The starting design is a 90-residue minibinder that lays two helices against a thioredoxin domain-containing protein from Betaproteobacteria.

Target sequence: MKKWLIVFSLLSGFVQAETAIFSAQLPDLKNKIQAISQWKGKPLIVNFWATWCGPCREEIPEFIALQKQYAGKVQFIGIAIDEQKDVAAFSKQYGINYPILTGEANAMELMRKEGNQLGGLPFTAIYNAKGERIAIELGRLKKEKLENYLKELTRK

Starting design: SRQDIRNMIKFIKFIMRFVERAAKSREEFIAAADHFIASFPFREGGEAVRRELQRRFDRLKRRYGDPEELKREFGRLLEEVAEELRRQLQ

Predicted structure:
């Protein structure tokens, strides 16, 4: 009897832990609060970054191209841990084509909960269509590695 | 460049916010601070700043055994470095 209860508790715990990102709400670049749960149901790429982060700036053009290539099949979102003015200017300059949310302490805590305990940037978390986190990437995520994830996530 | 200096100041503010919230013990605080300094994301211009931060933090670690004092003094160190960088923009 006690062993069966433990098994049920573990299954419930896994599901709860794997949905932490989808409980988050953060402002967009117009300062309007957006629930990340609105993007549940498709493979989701969540990129934590900042305008001052060199490796972040290097990967963003590749993310833009891949979002365009996988439009309708995969959703990218960016969570910038930076000031909205600077993020808005950067987004316009680079032509970022996916939703950008902003945050400070709350975005830092969300990033830690998603597996980045020490807080380095960039940090990318990858979720399947069921909302399960299947991978995290600390540091610059090169295009080829990201393409492999996208191919697996969109394989019929 | 001036933009590189501004970016370093923003990173220093990021460290202050993250480390203050993340660590509860002296050991956790030291590990977090050492990690941020070691993973300093700026190239050649930033390496001198990284080394200076590490050197001054190492002195703080030896001087302050109390975790709350160490945290306070690290915060002061980061503010000092940010101000030194701001003066370079003037």
């Amino acid at each position: 009897m006690k062993k069966w209860l433990i098994v049920f508790s573990l299954l419930s715990g896994f599901v709860q832990a794997e949905t932490a990102i989808f409980s988050a709400q953060l402002p967009d670049l117009k300062n309007k609060i957006q629930a990340i749960s609105q993007w549940k149901g498709k493979p989701l790429i969540v990129n934590f970054w900042a305008t001052w982060c060199g490796p972040c700036r290097e990967e963003i053009p590749e993310f833009i191209a891949l979002q365009k290539q996988y439009a309708g099949k995969v959703q990218f979102i960016g969570i910038a841990i930076d000031e909205q003015k600077d993020v808005a200017a950067f987004s316009k300059q680079y032509g970022i084509n996916y939703p950008i949310l902003t945050g400070e302490a709350n975005a830092m805590e969300l990033m830690r909960k998603e597996g980045n305990q020490l807080g380095g940037l960039p940090f990318t978390a990858i979720y399947n269509a069921k909302g399960e986190r299947i991978a995290i990437e600390l540091g610059r995520l090169k295009k080829e590695k990201l393409e492999n994830y996208l191919k697996e996530l969109t394989r019929k | 460049s001036r933009q590189d200096i501004r970016n370093m100041i923003k990173f220093i503010k990021f460290i202050m916010r993250f480390v203050e919230r993340a660590a509860k013990s002296r050991e956790e605080f030291i590990a977090a601070a050492d990690h941020f300094i070691a993973s300093f994301p700026f190239r050649e211009g930033g390496e001198a700043v990284r080394r200076e931060l590490q050197r001054r933090f190492d002195r703080l670690k030896r001087r302050y055994g109390d975790p709350e004092e160490l945290k306070r003094e690290f915060g002061r160190l980061l503010e000092e470095v940010a101000e030194e960088l701001r003066r370079q923009l003037q």

On the binder's first helix, N7, K10, F11 and F14 gather around target W52, a loop residue, and K10 forms salt bridges with target D82 and D86. F14 also reaches target I81, M108 and L121. Further along, binder R17 pairs with target E104, F18 lies against target M108, R112, L118 and G119, and R21 touches target A105. On the second helix, H35 and F36 meet the target's L118 loop, while P41 rests on target W52.

All structures and effects described here are model-based predictions, untested by experiment.

## Step 1: Both ends of a helical stretch

What does H35->Y/P41->G, in the second helix, do to the starting design?

Predicted binding is reduced. H35 had touched target L118 and P41 target W52, but the variant cannot be placed reliably, so its contacts are unknown. A larger ring or a looser backbone might disturb the fit. The start remains the running best.

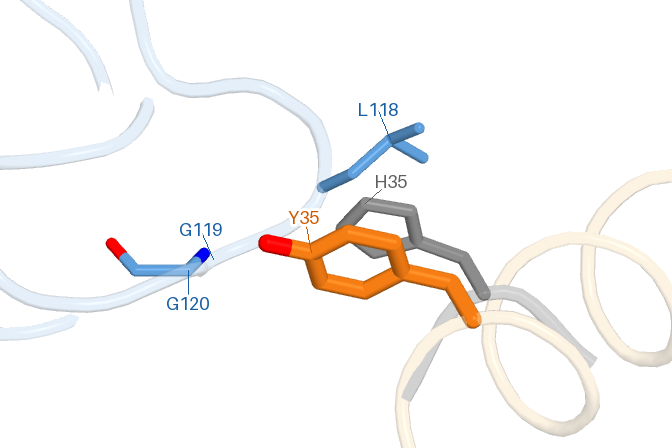
H35->Y is overlaid on the earlier pose, with the old side chain gray, the new one orange and target L118, G119 and G120 blue. Throughout, dashed lines are the polar contacts of just the one model drawn; some don't hold up in repeat predictions, and the text doesn't count them.

## Step 2: Moving a charge

Does R21->V/A22->K, which shifts a positive charge along the first helix, matter?

Predicted binding is essentially unchanged. Valine touches target A105 as arginine did, and neither residue at position 22 holds a lasting contact. The A105 contact apparently needs no charge. Neither mutation is kept.

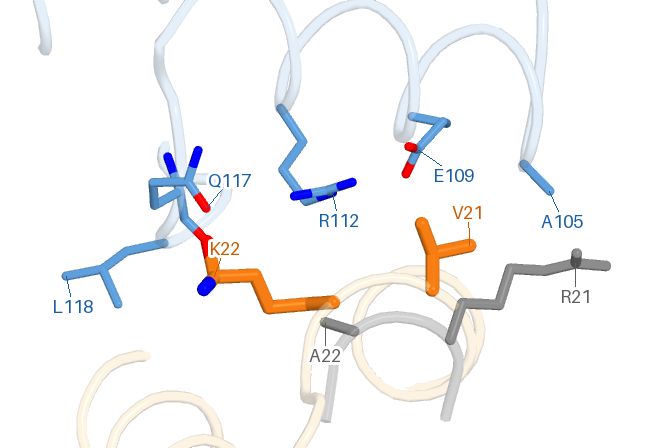
R21->V/A22->K is shown with target A105, E109 and R112.

## Step 3: Two phenylalanines

What happens when F11->H/F36->N puts polar groups in place of two hydrophobic rings?

The design is far more likely to bind, by the model, and becomes the running best. H11 still lies against target W52. Where F36 leaned on target L118 and G119, N36 hydrogen-bonds to the L118 backbone. Binder H35 gains a hydrogen bond to the backbone of target G119, and F18 reaches target Q117. This loop's exposed backbone plausibly suits a compact polar neighbor, though either mutation could account for the gain.

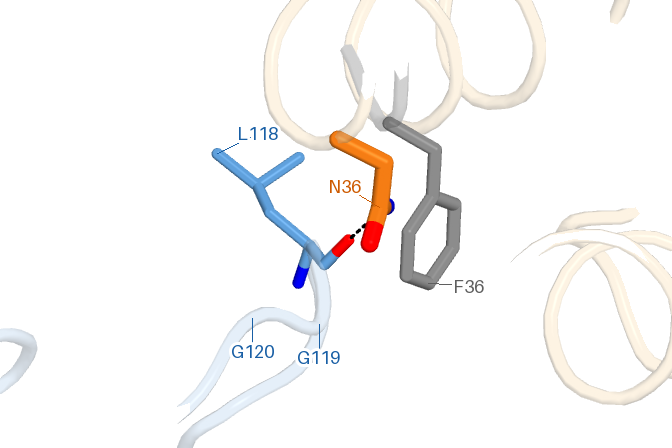
F36->N is shown beside target L118, G119 and G120.

## Step 4: Around the tryptophan

How does K10->T/H11->Y fare beside target W52?

Predicted binding is greatly reduced. Both new residues touch W52, but threonine cannot make lysine's salt bridges to target D82 and D86, and binder R17 loses its bridge to target E104. These losses probably outweigh new contacts from binder P41 and F42 to W52 and a hydrogen bond from N36 to the backbone of target G120. Tyrosine's bulk may also contribute. The step 3 design stays.

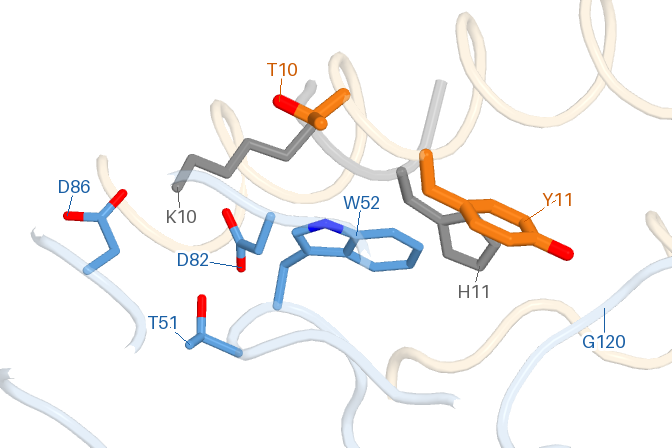
K10->T/H11->Y is shown with target W52, D82 and D86.

## Step 5: Amide to acid

What follows from N36->D alone, which keeps the shape and adds a charge?

By the model, this variant is much less likely to bind, and it is dropped. The hydrogen bond to the backbone of target L118 disappears, and D36 only grazes target G119 and G120. Aspartate's side chain cannot donate a hydrogen bond, and its charge is probably costly to shield from water near backbone carbonyls.

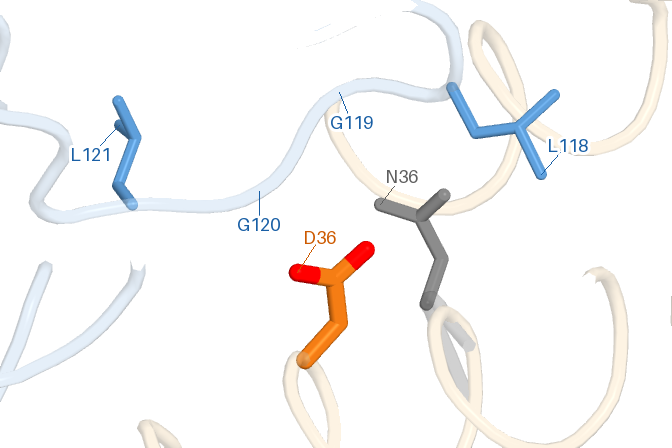
N36->D is shown against the target loop from L118 to L121.

## Step 6: One mutation on each helix

N7->S/A32->L shortens one side chain and lengthens another; what is the net effect?

Predicted binding is reduced, so the pair is set aside. S7 retains the contact with target W52, and L32 rests on target L118, which alanine hardly reached. Binder F14 gains target G119, while H35 loses its hydrogen bond there. Leucine may shift the fit against the loop, or serine may cover W52 less well; the contacts do not settle which.

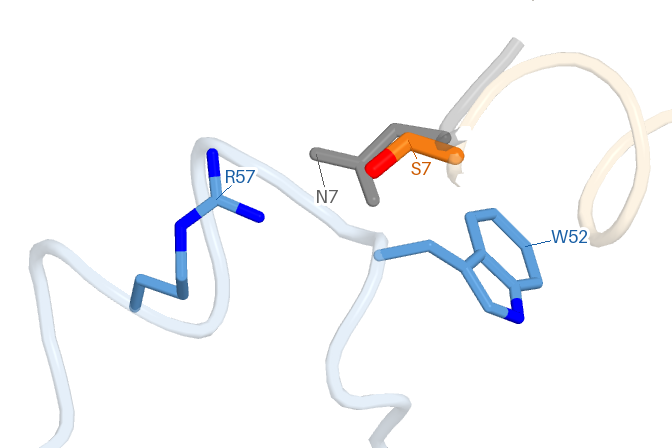
N7->S is shown near target W52 and R57.

## Step 7: Two charged positions

What comes of R21->E/E44->N, reversing one charge and removing another?

The model makes this design less likely to bind. E21 still touches target A105, but in the binder's loop, N44 gives up the salt bridge that E44 made with target R57. That loss may matter, as may bringing an acid toward target E104 and E109. The running best stays as it is.

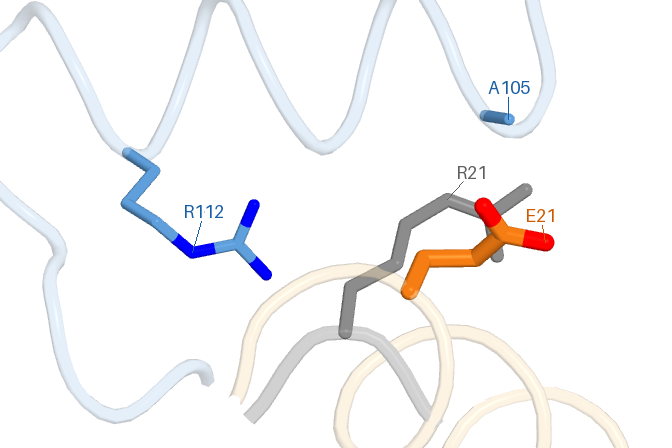
R21->E is shown with target A105 and R112.

## Step 8: Moving a ring

How does K10->Y/H11->T compare with the running best?

Predicted binding is sharply reduced, and neither mutation is kept. Both positions still touch target W52, but the salt bridges to target D82 and D86 vanish. Step 4 shares this loss, suggesting that contact with W52 cannot replace lysine's charge, although both steps also remove H11.

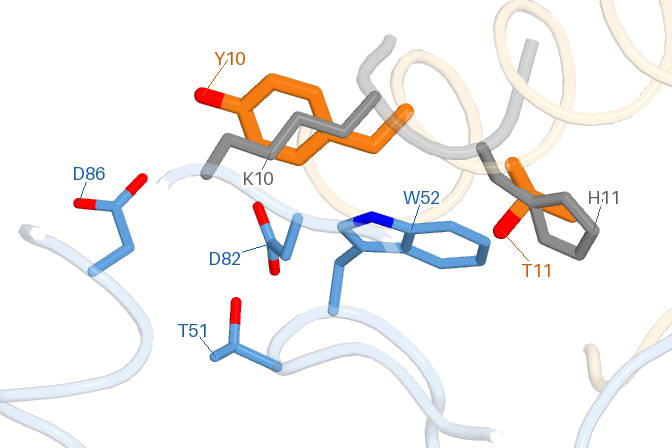
K10->Y/H11->T is shown among target T51, W52, D82 and D86.

## Step 9: A branched side chain

What does A32->I do by itself on the second helix?

Predicted binding is improved, and I32 joins the running best. Isoleucine settles against target L118, which alanine only brushed, while binder R21 slips off target A105. Added hydrophobic contact is the likely benefit. Leucine also reached L118 in step 6, so either its different shape or the accompanying N7->S could explain that result.

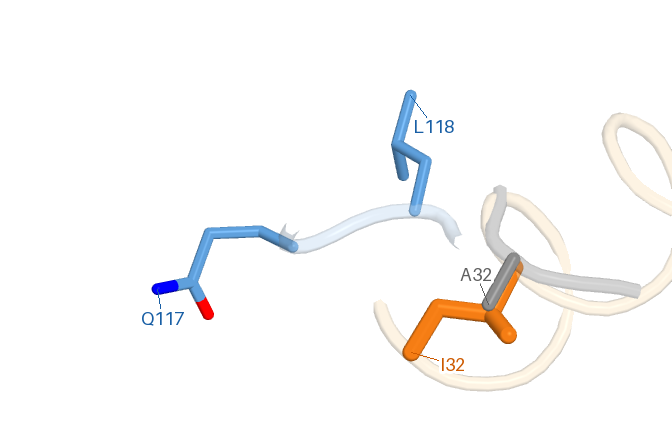
A32->I is shown next to target Q117 and L118.

## Step 10: Two arginines

What is the effect of replacing two positive charges through R21->L/R43->Y?

The design is more likely to bind, by the model, and both mutations carry forward. R21 only skimmed target R112, whereas L21 lies against M108 and E109 on the same target helix. In the binder's loop, R43 paired with target E58 but sat near the like charge of target R140; Y43 instead hydrogen-bonds to the backbone of target W52.

Binder F42 gains target G54 and P55, and F14 gains target G119, although H35 loses its hydrogen bond there. Closer packing and relief of repulsion are both plausible causes.

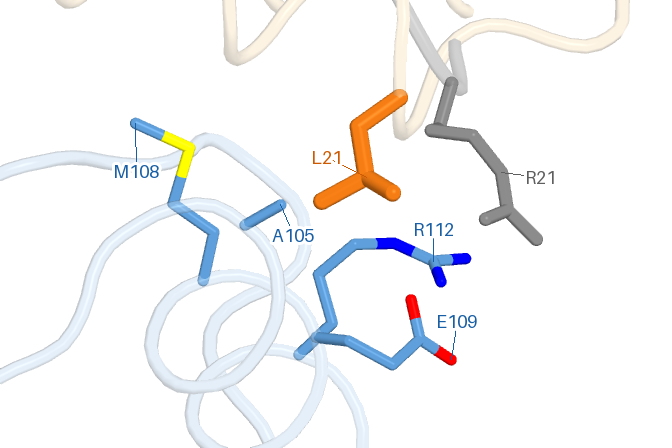
R21->L is shown with target A105, M108, E109 and R112.

## Step 11: Hydrophobic exchanges

Does A31->I/F42->L, on the second helix, alter the outcome?

It leaves predicted binding about unchanged and is not kept. Position 31 remains at the fringe of target L118. L42 holds target P55 but loses the ring's contacts with G54 and E58, while the backbone of binder A22 gains a hydrogen bond to target R112. The ring appears dispensable.

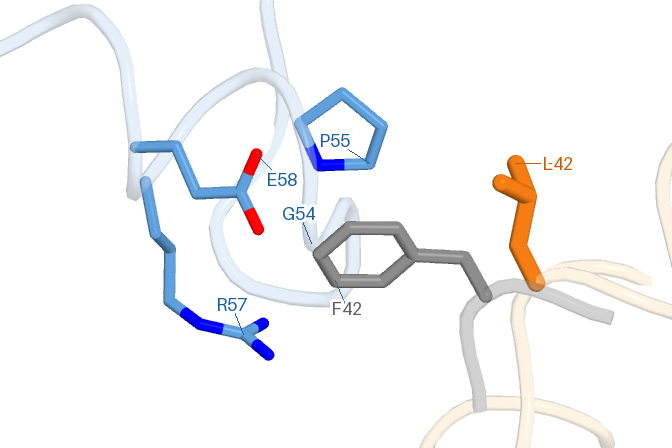
F42->L is shown beside target G54, P55 and E58.

## Step 12: Adding and removing bulk

What happens with N7->R/F42->G, which removes one side chain entirely?

Predicted binding is again roughly unchanged, and the step 10 design stays. R7 keeps target W52 and reaches target R57, at the price of neighboring positive charges. G42 loses steady contact with the target, while the backbone of binder A22 bonds to target R112. Gains and losses may cancel, or both positions may simply be tolerant.

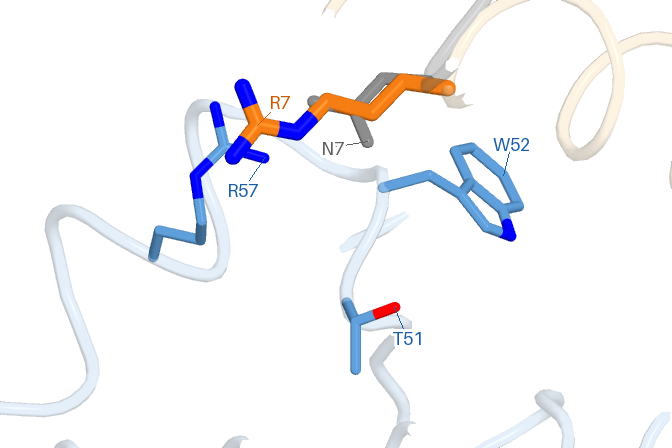
N7->R is shown with target T51, W52 and R57.

## Step 13: Neighboring helical turns

How does the first helix respond to K10->L/F14->T?

The variant is far less likely to bind, by the model, and is discarded. L10 touches target W52 but loses the salt bridge to target D86. T14 also keeps W52, yet no longer reaches target I81, M108, G119 or L121, and binder K24 comes near the like charge of target R112. An underfilled hydrophobic patch and the missing bridge probably both contribute.

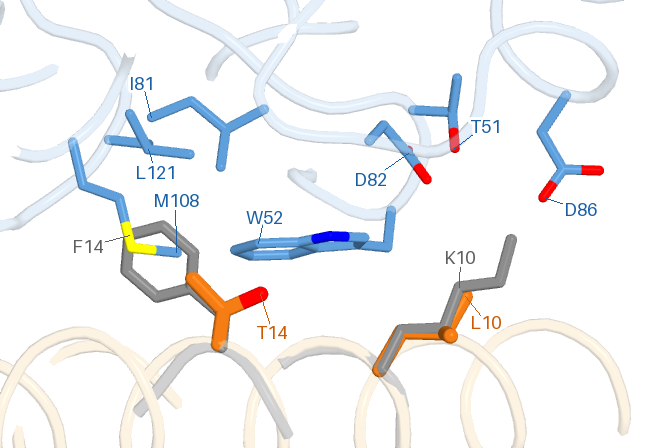
K10->L/F14->T is shown with target W52, I81, D86, M108 and L121.

## Step 14: Trading polarity

What if F14->T/N36->L makes one site more polar and another more hydrophobic?

Predicted binding is reduced by a wide margin, leaving the running best in place. T14 again retains only target W52. L36 sits loosely by target L118, G119 and G120 without asparagine's hydrogen bond, and binder F18 loses target Q117. Together with step 13, this points to a need for the ring at 14, though F14->T is never tried alone.

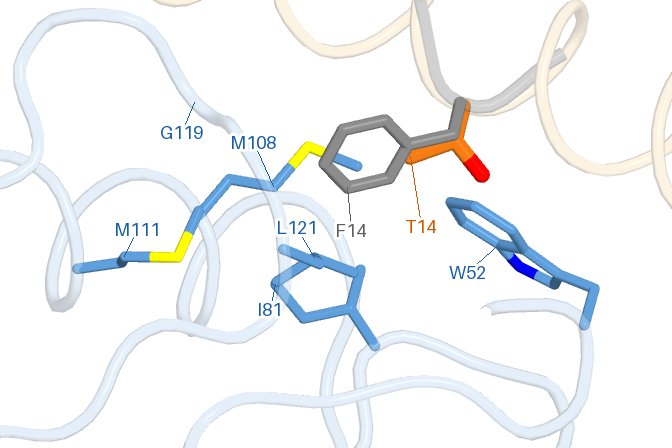
F14->T is shown among target W52, I81, M108 and L121.

## Step 15: Serine and glutamine

What does N36->S/F42->Q do on the second helix?

Predicted binding is improved, and both mutations are kept. Q42 preserves the contact with target P55 and hydrogen-bonds to the backbone of target G54, which phenylalanine could only lean on. S36 scarcely reaches target L118 and loses the hydrogen bond there, while binder F14 loses target G119. Glutamine's new bond may supply the gain, but the pair is not separated. The N36 hydrogen bond is evidently not essential here.

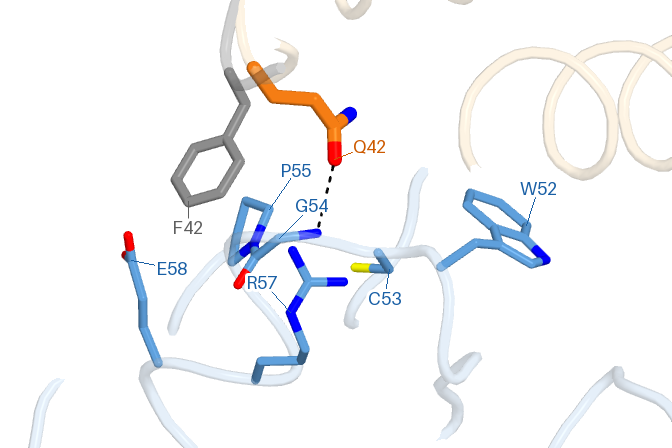
F42->Q is shown with target G54, P55, R57 and E58.

## What this target wants

The overall best carries F11->H/R21->L/A32->I/F36->S/F42->Q/R43->Y. By the model, it is far more likely to bind than the start, and its interface is confidently predicted.

Final design: SRQDIRNMIKHIKFIMRFVELAAKSREEFIAIADHSIASFPQYEGGEAVRRELQRRFDRLKRRYGDPEELKREFGRLLEEVAEELRRQLQ

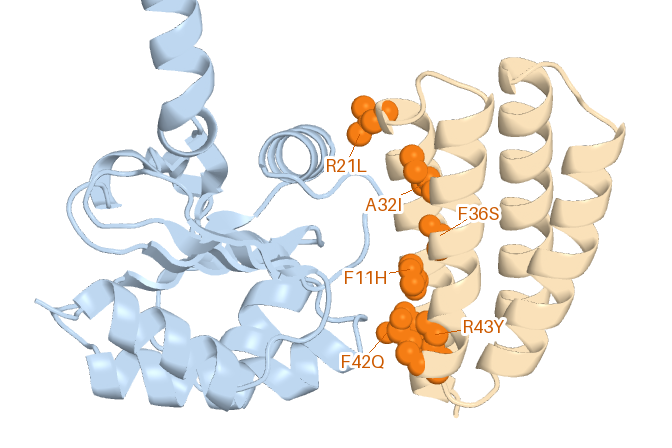
The final complex shows the target in pale blue and the binder in pale orange, with side chains that differ from the start as orange spheres.

The predictions favor a first helix that surrounds target W52 with N7, K10, H11 and F14, and covers the surface around target M108 with large hydrophobic residues at 14 and 18 and leucine at 21. Complementary charges border this core: binder K10 with target D86, R17 with target E104, and E28 with target R112.

On the second helix, they favor isoleucine at 32 against target L118 and a small, neutral polar residue at 36. Position 42 is tolerant, but the preferred design has glutamine there, bonding to the target backbone, followed by tyrosine at 43. Most of these preferences come from paired mutations. The predictions argue most directly against aspartate at 36, and also against variants that give up the charge of K10 or the ring of F14.